# Shaping a minibinder against a helix-turn-helix protein

The surface this binder covers is a patchwork of helices and loops on a helix-turn-helix domain-containing protein from Nitrososphaerota. Methionine, leucine, proline and aromatic side chains lie alongside polar groups and positively charged lysines and arginines.

Target sequence: MGMLLPSEVESKALLPALRAVIVNLLVKKYELPQRRVAEALGITQPAVSNYLRMVRGKMRFLSENNVVQEVAEEIAKAIVEGEKEERIRGMLQAALVRLRRERVLCIAHKTLEPVLDVDSCHICD

Starting minibinder, 64 residues: SEEEDRIYLRFYADWWEKRDEMEREAKEKGFSEEEYERRQAELSAELDAFMDAAENGEEEKYAN

Here is the predicted structure of the unmutated complex.
């Protein structure tokens, strides 16, 4: 993994972490069947299973982030309440914007590129 | 530790990239159900191997 642009960090690390937290909430807290979770998020059922495995792993430094947990809960509740796919997609987009603004993206970027001085560099803002 | 965090995040990032590429290929080439399941099983096996290694404290095997 060479020089990473913020969008690459977002798609490769941040978005999967967010989806994993949402999937875990939907399956474990809200007790939705995995096929319903896949439909709601527009992903395959095998992908749902993979996200559940990831939550058990050590990506906790992102998935246990307070902002990640908060936005994931908002999206999970909207899915349970039957919000339209268009609305859920918009909430996912807004969540990614918020996570970037709150410098959660910078945490993932620093982890992947340790030489990057994220404290003085605002390329992920 | 920071090294453990890097190993995990790097593996997950690389792994999801492979999965995204498989999904794009499936759409472009029109994978049969059998081909899709086979490719999905291969990806899942890689993930399981990493998780098993990490559970046994052997994740450093993936440090590179």
């Amino acid at each position: 993994m060479g020089m990473l642009l913020p969008s690459e960090v977002e798609s490769k690390a941040l978005l999967p972490a967010l989806r994993a937290v949402i999937v875990n909430l939907l399956v474990k807290k809200y007790e939705l069947p995995q096929r319903r979770v896949a439909e709601a998020l527009g992903i395959t059922q095998p992908a749902v299973s993979n996200y559940l495995r990831m939550v058990r792993g050590k990506m906790r430094f992102l998935s246990e982030n307070n902002v990640v947990q908060e936005v994931a809960e908002e999206i999970a509740k909207a899915i349970v309440e039957g919000e339209k796919e268009e609305r859920i997609r918009g909430m996912l987009q807004a969540a990614l914007v918020r996570l970037r603004r709150e410098r959660v993206l910078c945490i993932a970027h620093k982890t992947l590129e340790p030489v990057l001085d994220v404290d003085s560099c605002h390329i992920c803002d | 530790s920071e090294e453990e965090d890097r190993i995990y995040l790097r593996f997950y990032a690389d792994w999801w990239e492979k999965r995204d590429e498989m999904e794009r290929e499936a759409k472009e080439k029109g994978f049969s159900e059998e081909e899709y399941e086979r490719r999905q099983a291969e990806l899942s096996a890689e993930l399981d191997a990493f998780m098993d290694a990490a559970e046994n404290g052997e994740e450093e095997k993936y440090a590179n």

The binder meets this surface with two helices. Helix 1 runs from the target's F61, T111 and L112, past M54 and N50, toward T44. Helix 2 lies against the target's P46, N50 and R53.

All structures and binding effects below are model predictions, so experiments might tell a different story. Each variant makes one or more replacements in the running best and is compared with it, beginning with the starting design.

## 1. L9Q

The L9Q variant ranks worse than the starting design and is dropped. On helix 1, the binder's L9 nestles among the target's A13, M59, F61, A108, T111 and L112. With glutamine there, the binder cannot be placed reliably, so its new contacts are unknown. A polar amide may be a poorer match for this mostly nonpolar patch, at least with the starting neighbors around it.

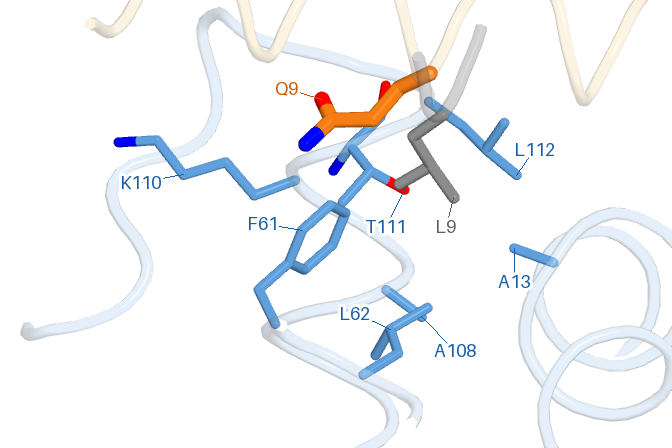
L9Q, with the old side chain in gray, the new one in orange, and target residues including F61, T111 and L112 in blue. Only one of the repeated predictions is pictured each time, with dashes for its possible hydrogen bonds; the text counts only contacts that most of the models share.

## 2. S44A

S44A leaves the ranking about where it was, so serine stays. On helix 2, the binder's S44 hydrogen-bonds to the target's N50, whereas alanine only grazes target residues N50 and R53. Gains elsewhere, including a salt bridge from the binder's D48 to the target's R56, may offset the lost bond.

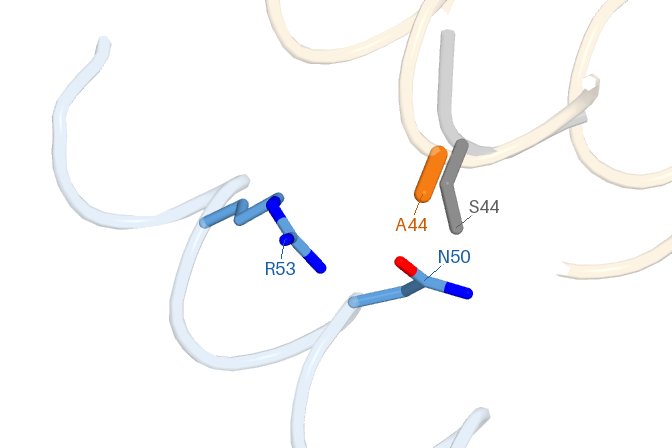
S44A beside the target's N50 and R53.

## 3. D14A

The D14A replacement is predicted neither to stabilize nor to destabilize the complex appreciably, and is not kept. Position 14 belongs to helix 1, but neither aspartate nor alanine makes lasting contact with the target, which probably explains why removing the charge matters so little.

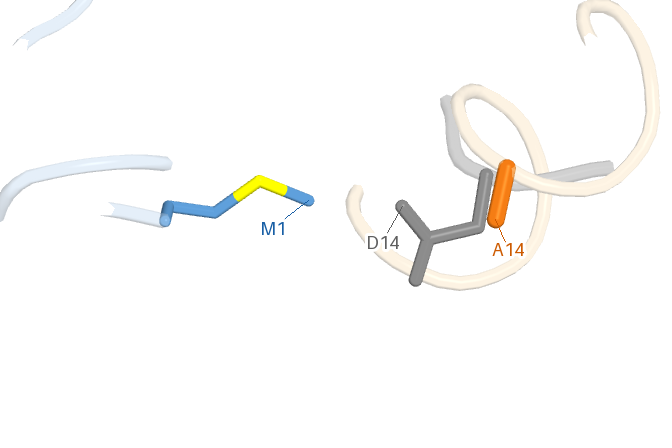
D14A, shown with the target's M1.

## 4. L47K

L47K underperforms in silico and is discarded. The binder's L47, on helix 2, rests against the target's N50 and R53. The lysine variant yields no dependable arrangement of the complex. One plausible reason is that it trades a branched nonpolar surface for a positive charge next to an arginine.

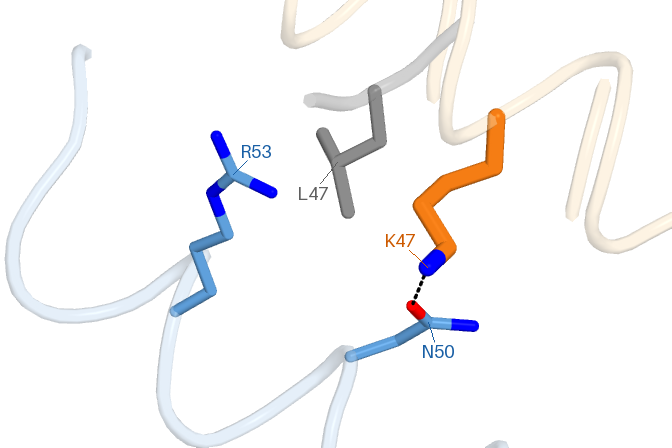
L47K with target residues N50 and R53.

## 5. W15F

W15F ranks far better and becomes the running best. Both tryptophan and phenylalanine lean from helix 1 onto the target's N50, and the variant adds a salt bridge between the binder's E55 and the target's R53. The smaller ring may let the helices settle more comfortably, though the contacts alone do not explain so large a gain.

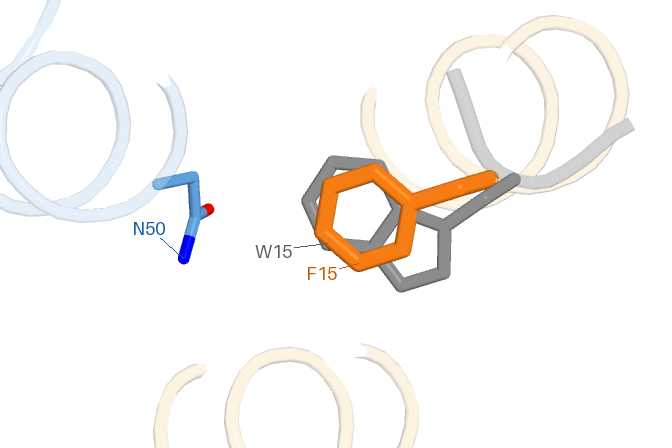
W15F next to the target's N50.

## 6. R6M, A13Q and Q40R

Together, R6M, A13Q and Q40R are predicted to destabilize the complex severely, and none is kept. In the running best, the binder's R6 lies against the target's T111 and P114, its A13 against the target's K12, and its Q40 against the target's P46.

The variant has no trustworthy placement. Glutamine could crowd the space that alanine fills, and arginine brings bulk and charge to helix 2, but the blame cannot be divided.

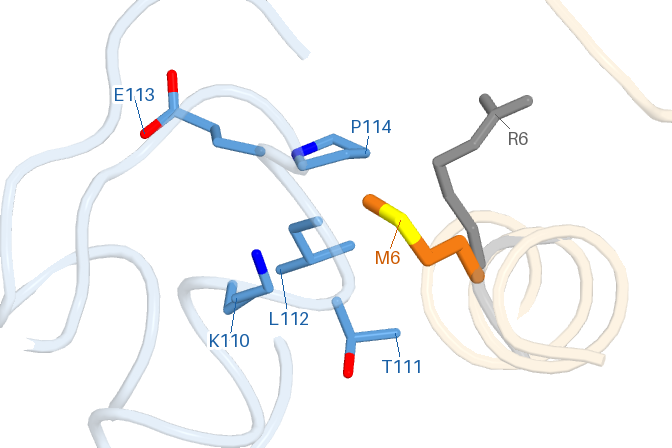
R6M near the target's T111 and P114, with the variant laid onto the earlier design's pose.

## 7. Y12L

With Y12L, the design ranks about level with the running best, so tyrosine stays. The binder's Y12, on helix 1, touches the target's M54 and M59, while leucine reaches only M54. Meanwhile the binder's Y8 picks up the target's M59, and both Y8 and the backbone of binder residue A54 form hydrogen bonds with the target's K58. These shifts may compensate for the missing ring.

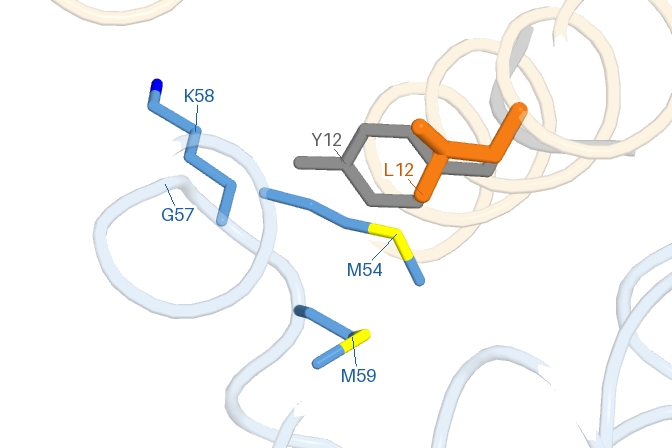
Y12L among the target's M54, G57, K58 and M59.

## 8. R6K, R10S and F15Y

The combination of R6K, R10S and F15Y ranks far worse and is set aside. All three sit on helix 1, where R6 meets the target's T111 and P114, R10 the target's M1, and F15 the target's N50.

Lysine preserves a charge, serine removes a long side chain, and tyrosine adds a hydroxyl that needs room and a partner. Any could contribute, and the modelled complex is too uncertain to show new contacts.

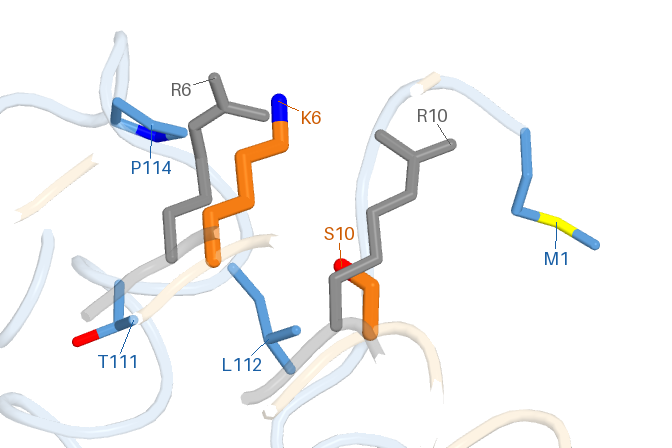
R6K and R10S with the target's M1, T111, L112 and P114.

## 9. Y8M, E23A and D48Y

The variant carrying Y8M, E23A and D48Y underperforms in silico, leaving the running best unchanged. On helix 1, methionine at position 8 keeps contact with the target's K58 but not G57, and alanine loses E23's faint touch on the target's T44.

On helix 2, D48 gives up its salt bridge to the target's R53. Tyrosine instead lies against that arginine and hydrogen-bonds to the target's N50. The salt bridge from the binder's E4 to the target's K58 also disappears. Lost charge pairing is a reasonable suspect, although no replacement is isolated.

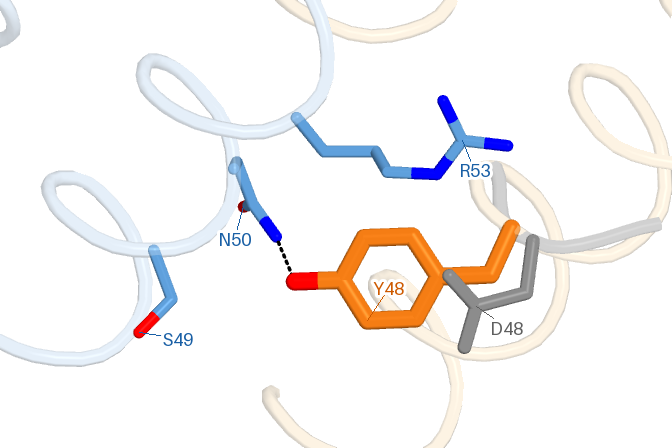
D48Y beside the target's S49, N50 and R53.

## 10. R19F, Q40S and S44A

R19F, Q40S and S44A are together predicted to stabilize the complex greatly, and all three enter the running best. On helix 1, R19 touches the target's A47 and hydrogen-bonds to its N50. Phenylalanine instead covers the target's P46 and A47, compact nonpolar residues well suited to a flat ring.

On helix 2, serine at position 40 retains contact with the target's P46, while A44 surrenders the hydrogen bond to the target's N50. The binder's E23 gains a hydrogen bond to the target's T44, and its D52 and E55 lose salt bridges to the target's R53. Better nonpolar packing may drive the gain. S44A alone was neutral earlier, but the credit belongs to the group.

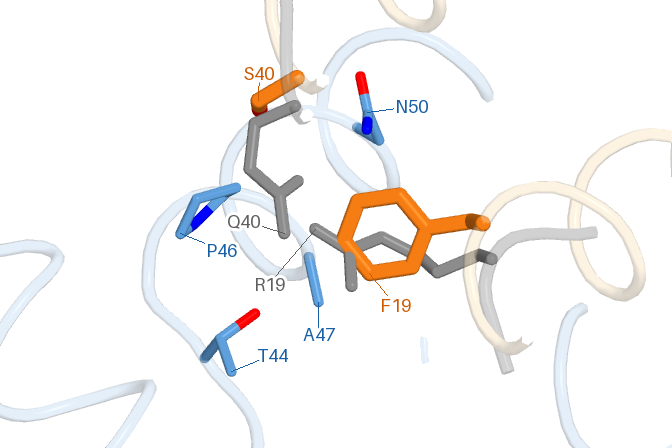
R19F and Q40S around the target's T44, P46, A47 and N50.

## 11. D5E

D5E performs about the same in silico and is not carried forward. Near the start of helix 1, either acidic side chain rests on the target's F61, so the extra methylene seems to add little. The binder's R10 loses touch with the target's M1 at no evident cost.

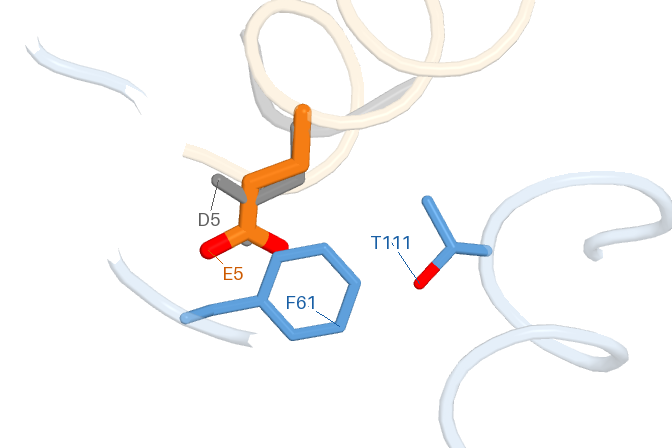
D5E with the target's F61 and T111.

## 12. F15L, F19L and S40Q

Combining F15L, F19L and S40Q gives a design that ranks far worse and is dropped. The running best sets F15 against the target's N50, F19 against the target's P46 and A47, and S40 against that same proline.

The variant cannot be positioned with any certainty. Leucine is nonpolar but lacks a ring's broad face, so shape may matter here. Restoring the longer glutamine could also play a part.

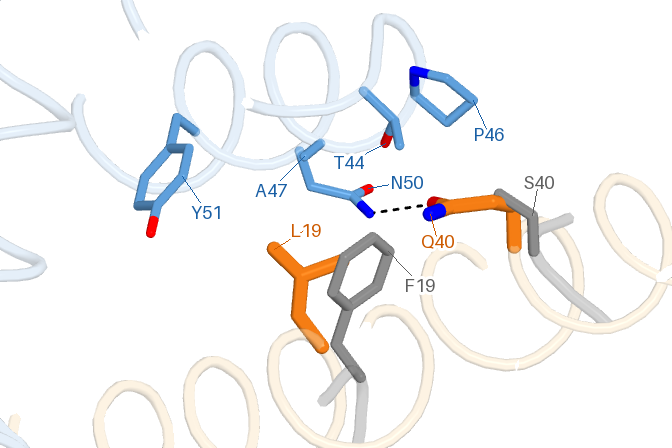
F19L and S40Q near target residues including P46, A47 and N50.

## 13. Y8Q, E23A and D52S

Y8Q, E23A and D52S jointly underperform by a wide margin in silico, and none is retained. Glutamine at binder position 8 still touches the target's K58. Alanine, however, loses E23's hydrogen bond to the target's T44, and serine loses D52's salt bridge from helix 2 to the target's R56.

The binder's D48 and E55 also let go of that arginine. Losing these polar links probably hurts, despite a new hydrogen bond from the binder's Y36 to the target's T44, but the individual effects remain unresolved.

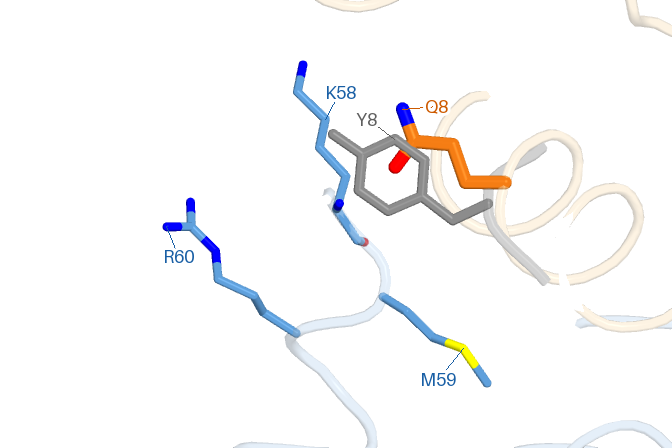
Y8Q alongside the target's K58, M59 and R60.

## 14. D5I

The D5I replacement is predicted to destabilize the complex, so aspartate stays. Isoleucine contacts the target's F61 just as aspartate does. Further along helix 1, R6, R10 and L9 lose the target's P114, M1 and L62 respectively, although L9 gains the target's A13. A nonpolar residue looks attractive beside phenylalanine, but this branched one may shift how the helix sits.

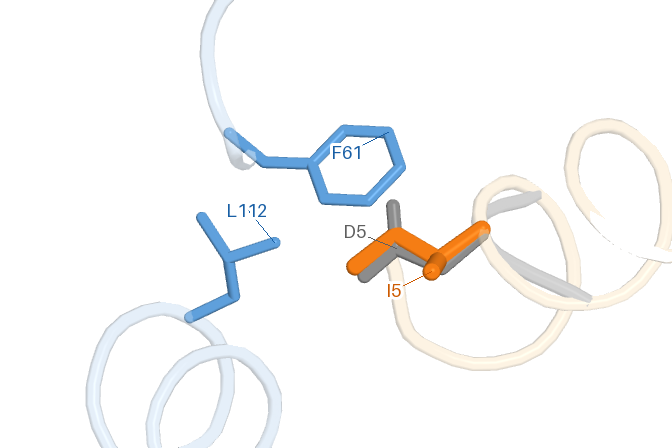
D5I by the target's F61 and L112, with the old binder laid onto the new pose.

## 15. F15S

F15S ranks far worse and is discarded. The binder's F15 covers the target's N50, whereas serine merely brushes the target's M54. The neighboring binder residue W16 also moves, leaving the target's A47 and N50 for its A13, A17 and M59. This suggests that phenylalanine both supplies contact surface and helps keep the tryptophan in place.

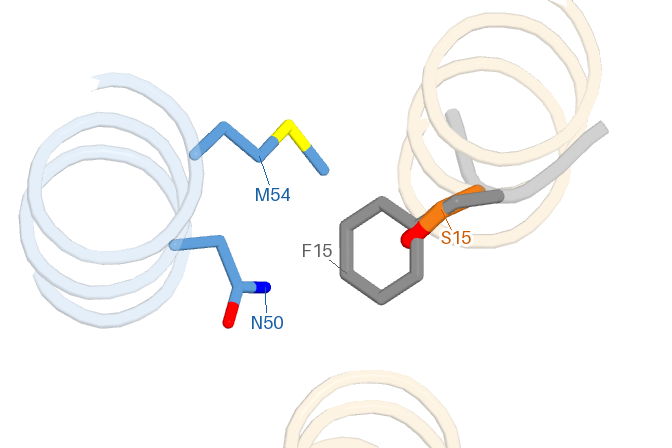
F15S with the target's N50 and M54.

## 16. Y12L

Made in the current running best, Y12L outperforms it in silico and is kept. As in variant 7, leucine holds on to the target's M54 and gives up M59, so the contacts do not explain the different outcome. The binder now carries R19F, Q40S and S44A, which suggests that a replacement's value depends on the rest of the interface.

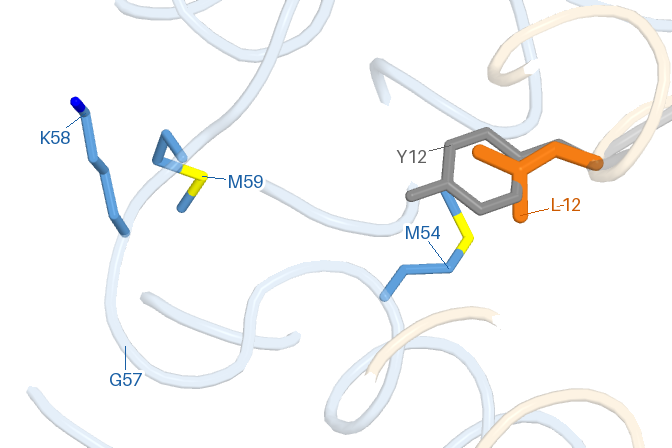
Y12L beside the target's M54 and residues G57 through M59.

## 17. R6S, L9Q and E17D

The variant with R6S, L9Q and E17D ranks about the same and is not adopted. On helix 1, serine loses R6's contact with the target's P114 but hydrogen-bonds to the backbone of the target's T111. Glutamine at position 9 keeps the target's F61, L62 and T111 while losing A108 and L112. Aspartate turns E17's glancing contact with the target's K12 into a salt bridge.

The binder's E4, D5 and E59 also form new links to the target's R60. These polar gains may offset the reduced packing, which could explain why L9Q is tolerated here but not in variant 1.

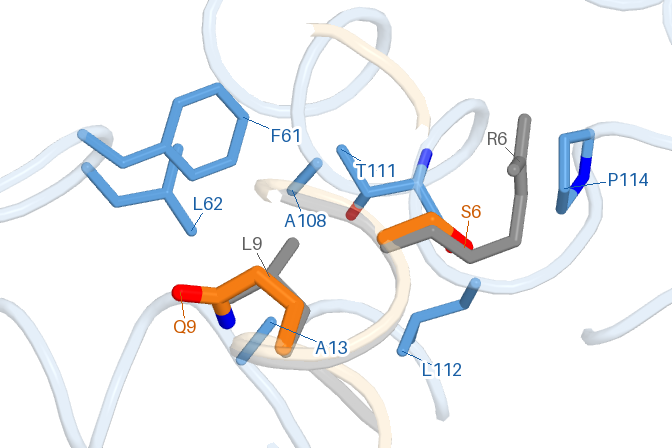
L9Q and R6S among target residues including F61, L62, T111 and P114.

## The resulting design

The best design overall is variant 16, which carries Y12L, W15F, R19F, Q40S and S44A. It ranks far better than the start, and its interface is predicted with confidence.

Final sequence: SEEEDRIYLRFLADFWEKFDEMEREAKEKGFSEEEYERRSAELAAELDAFMDAAENGEEEKYAN

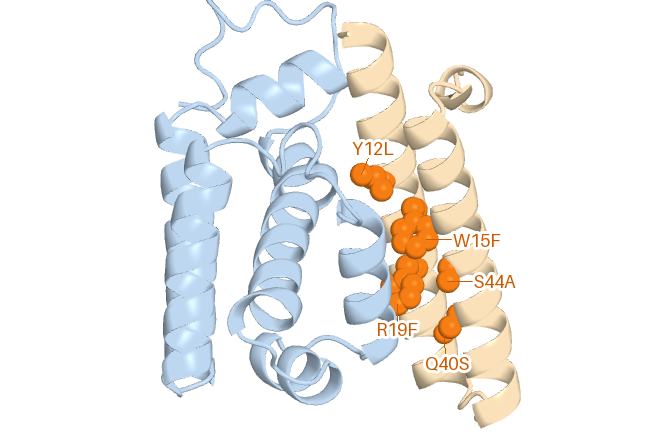
The whole final complex, with the target in pale blue, the binder in pale orange, and side chains that differ from the start as orange spheres.

## What this target wants from a binder

The predictions favor a nonpolar, ring-rich face on helix 1. The binder's F15 covers the target's N50, its F19 covers the target's P46 and A47, and its W16, never replaced, spans the target's P16, A47, N50, Y51 and M54. Position 15 has the clearest evidence, with phenylalanine ranking far above both tryptophan and serine. Leucine is favored at binder position 12 in the later background. It also suits position 9, although glutamine is tolerated there alongside other changes.

Around this core, the predictions favor acidic binder residues: E23 by the target's T44, and D48, D52 and E55 facing the target's R53 and R56. Small side chains fit binder positions 40 and 44, and either aspartate or glutamate serves at position 5.

The single replacements they argue against are lysine at binder position 47, isoleucine at 5, serine at 15 and, in the starting design, glutamine at 9. Grouped replacements also caution against trading both phenylalanines for leucine or stripping away the acidic side chains around the core.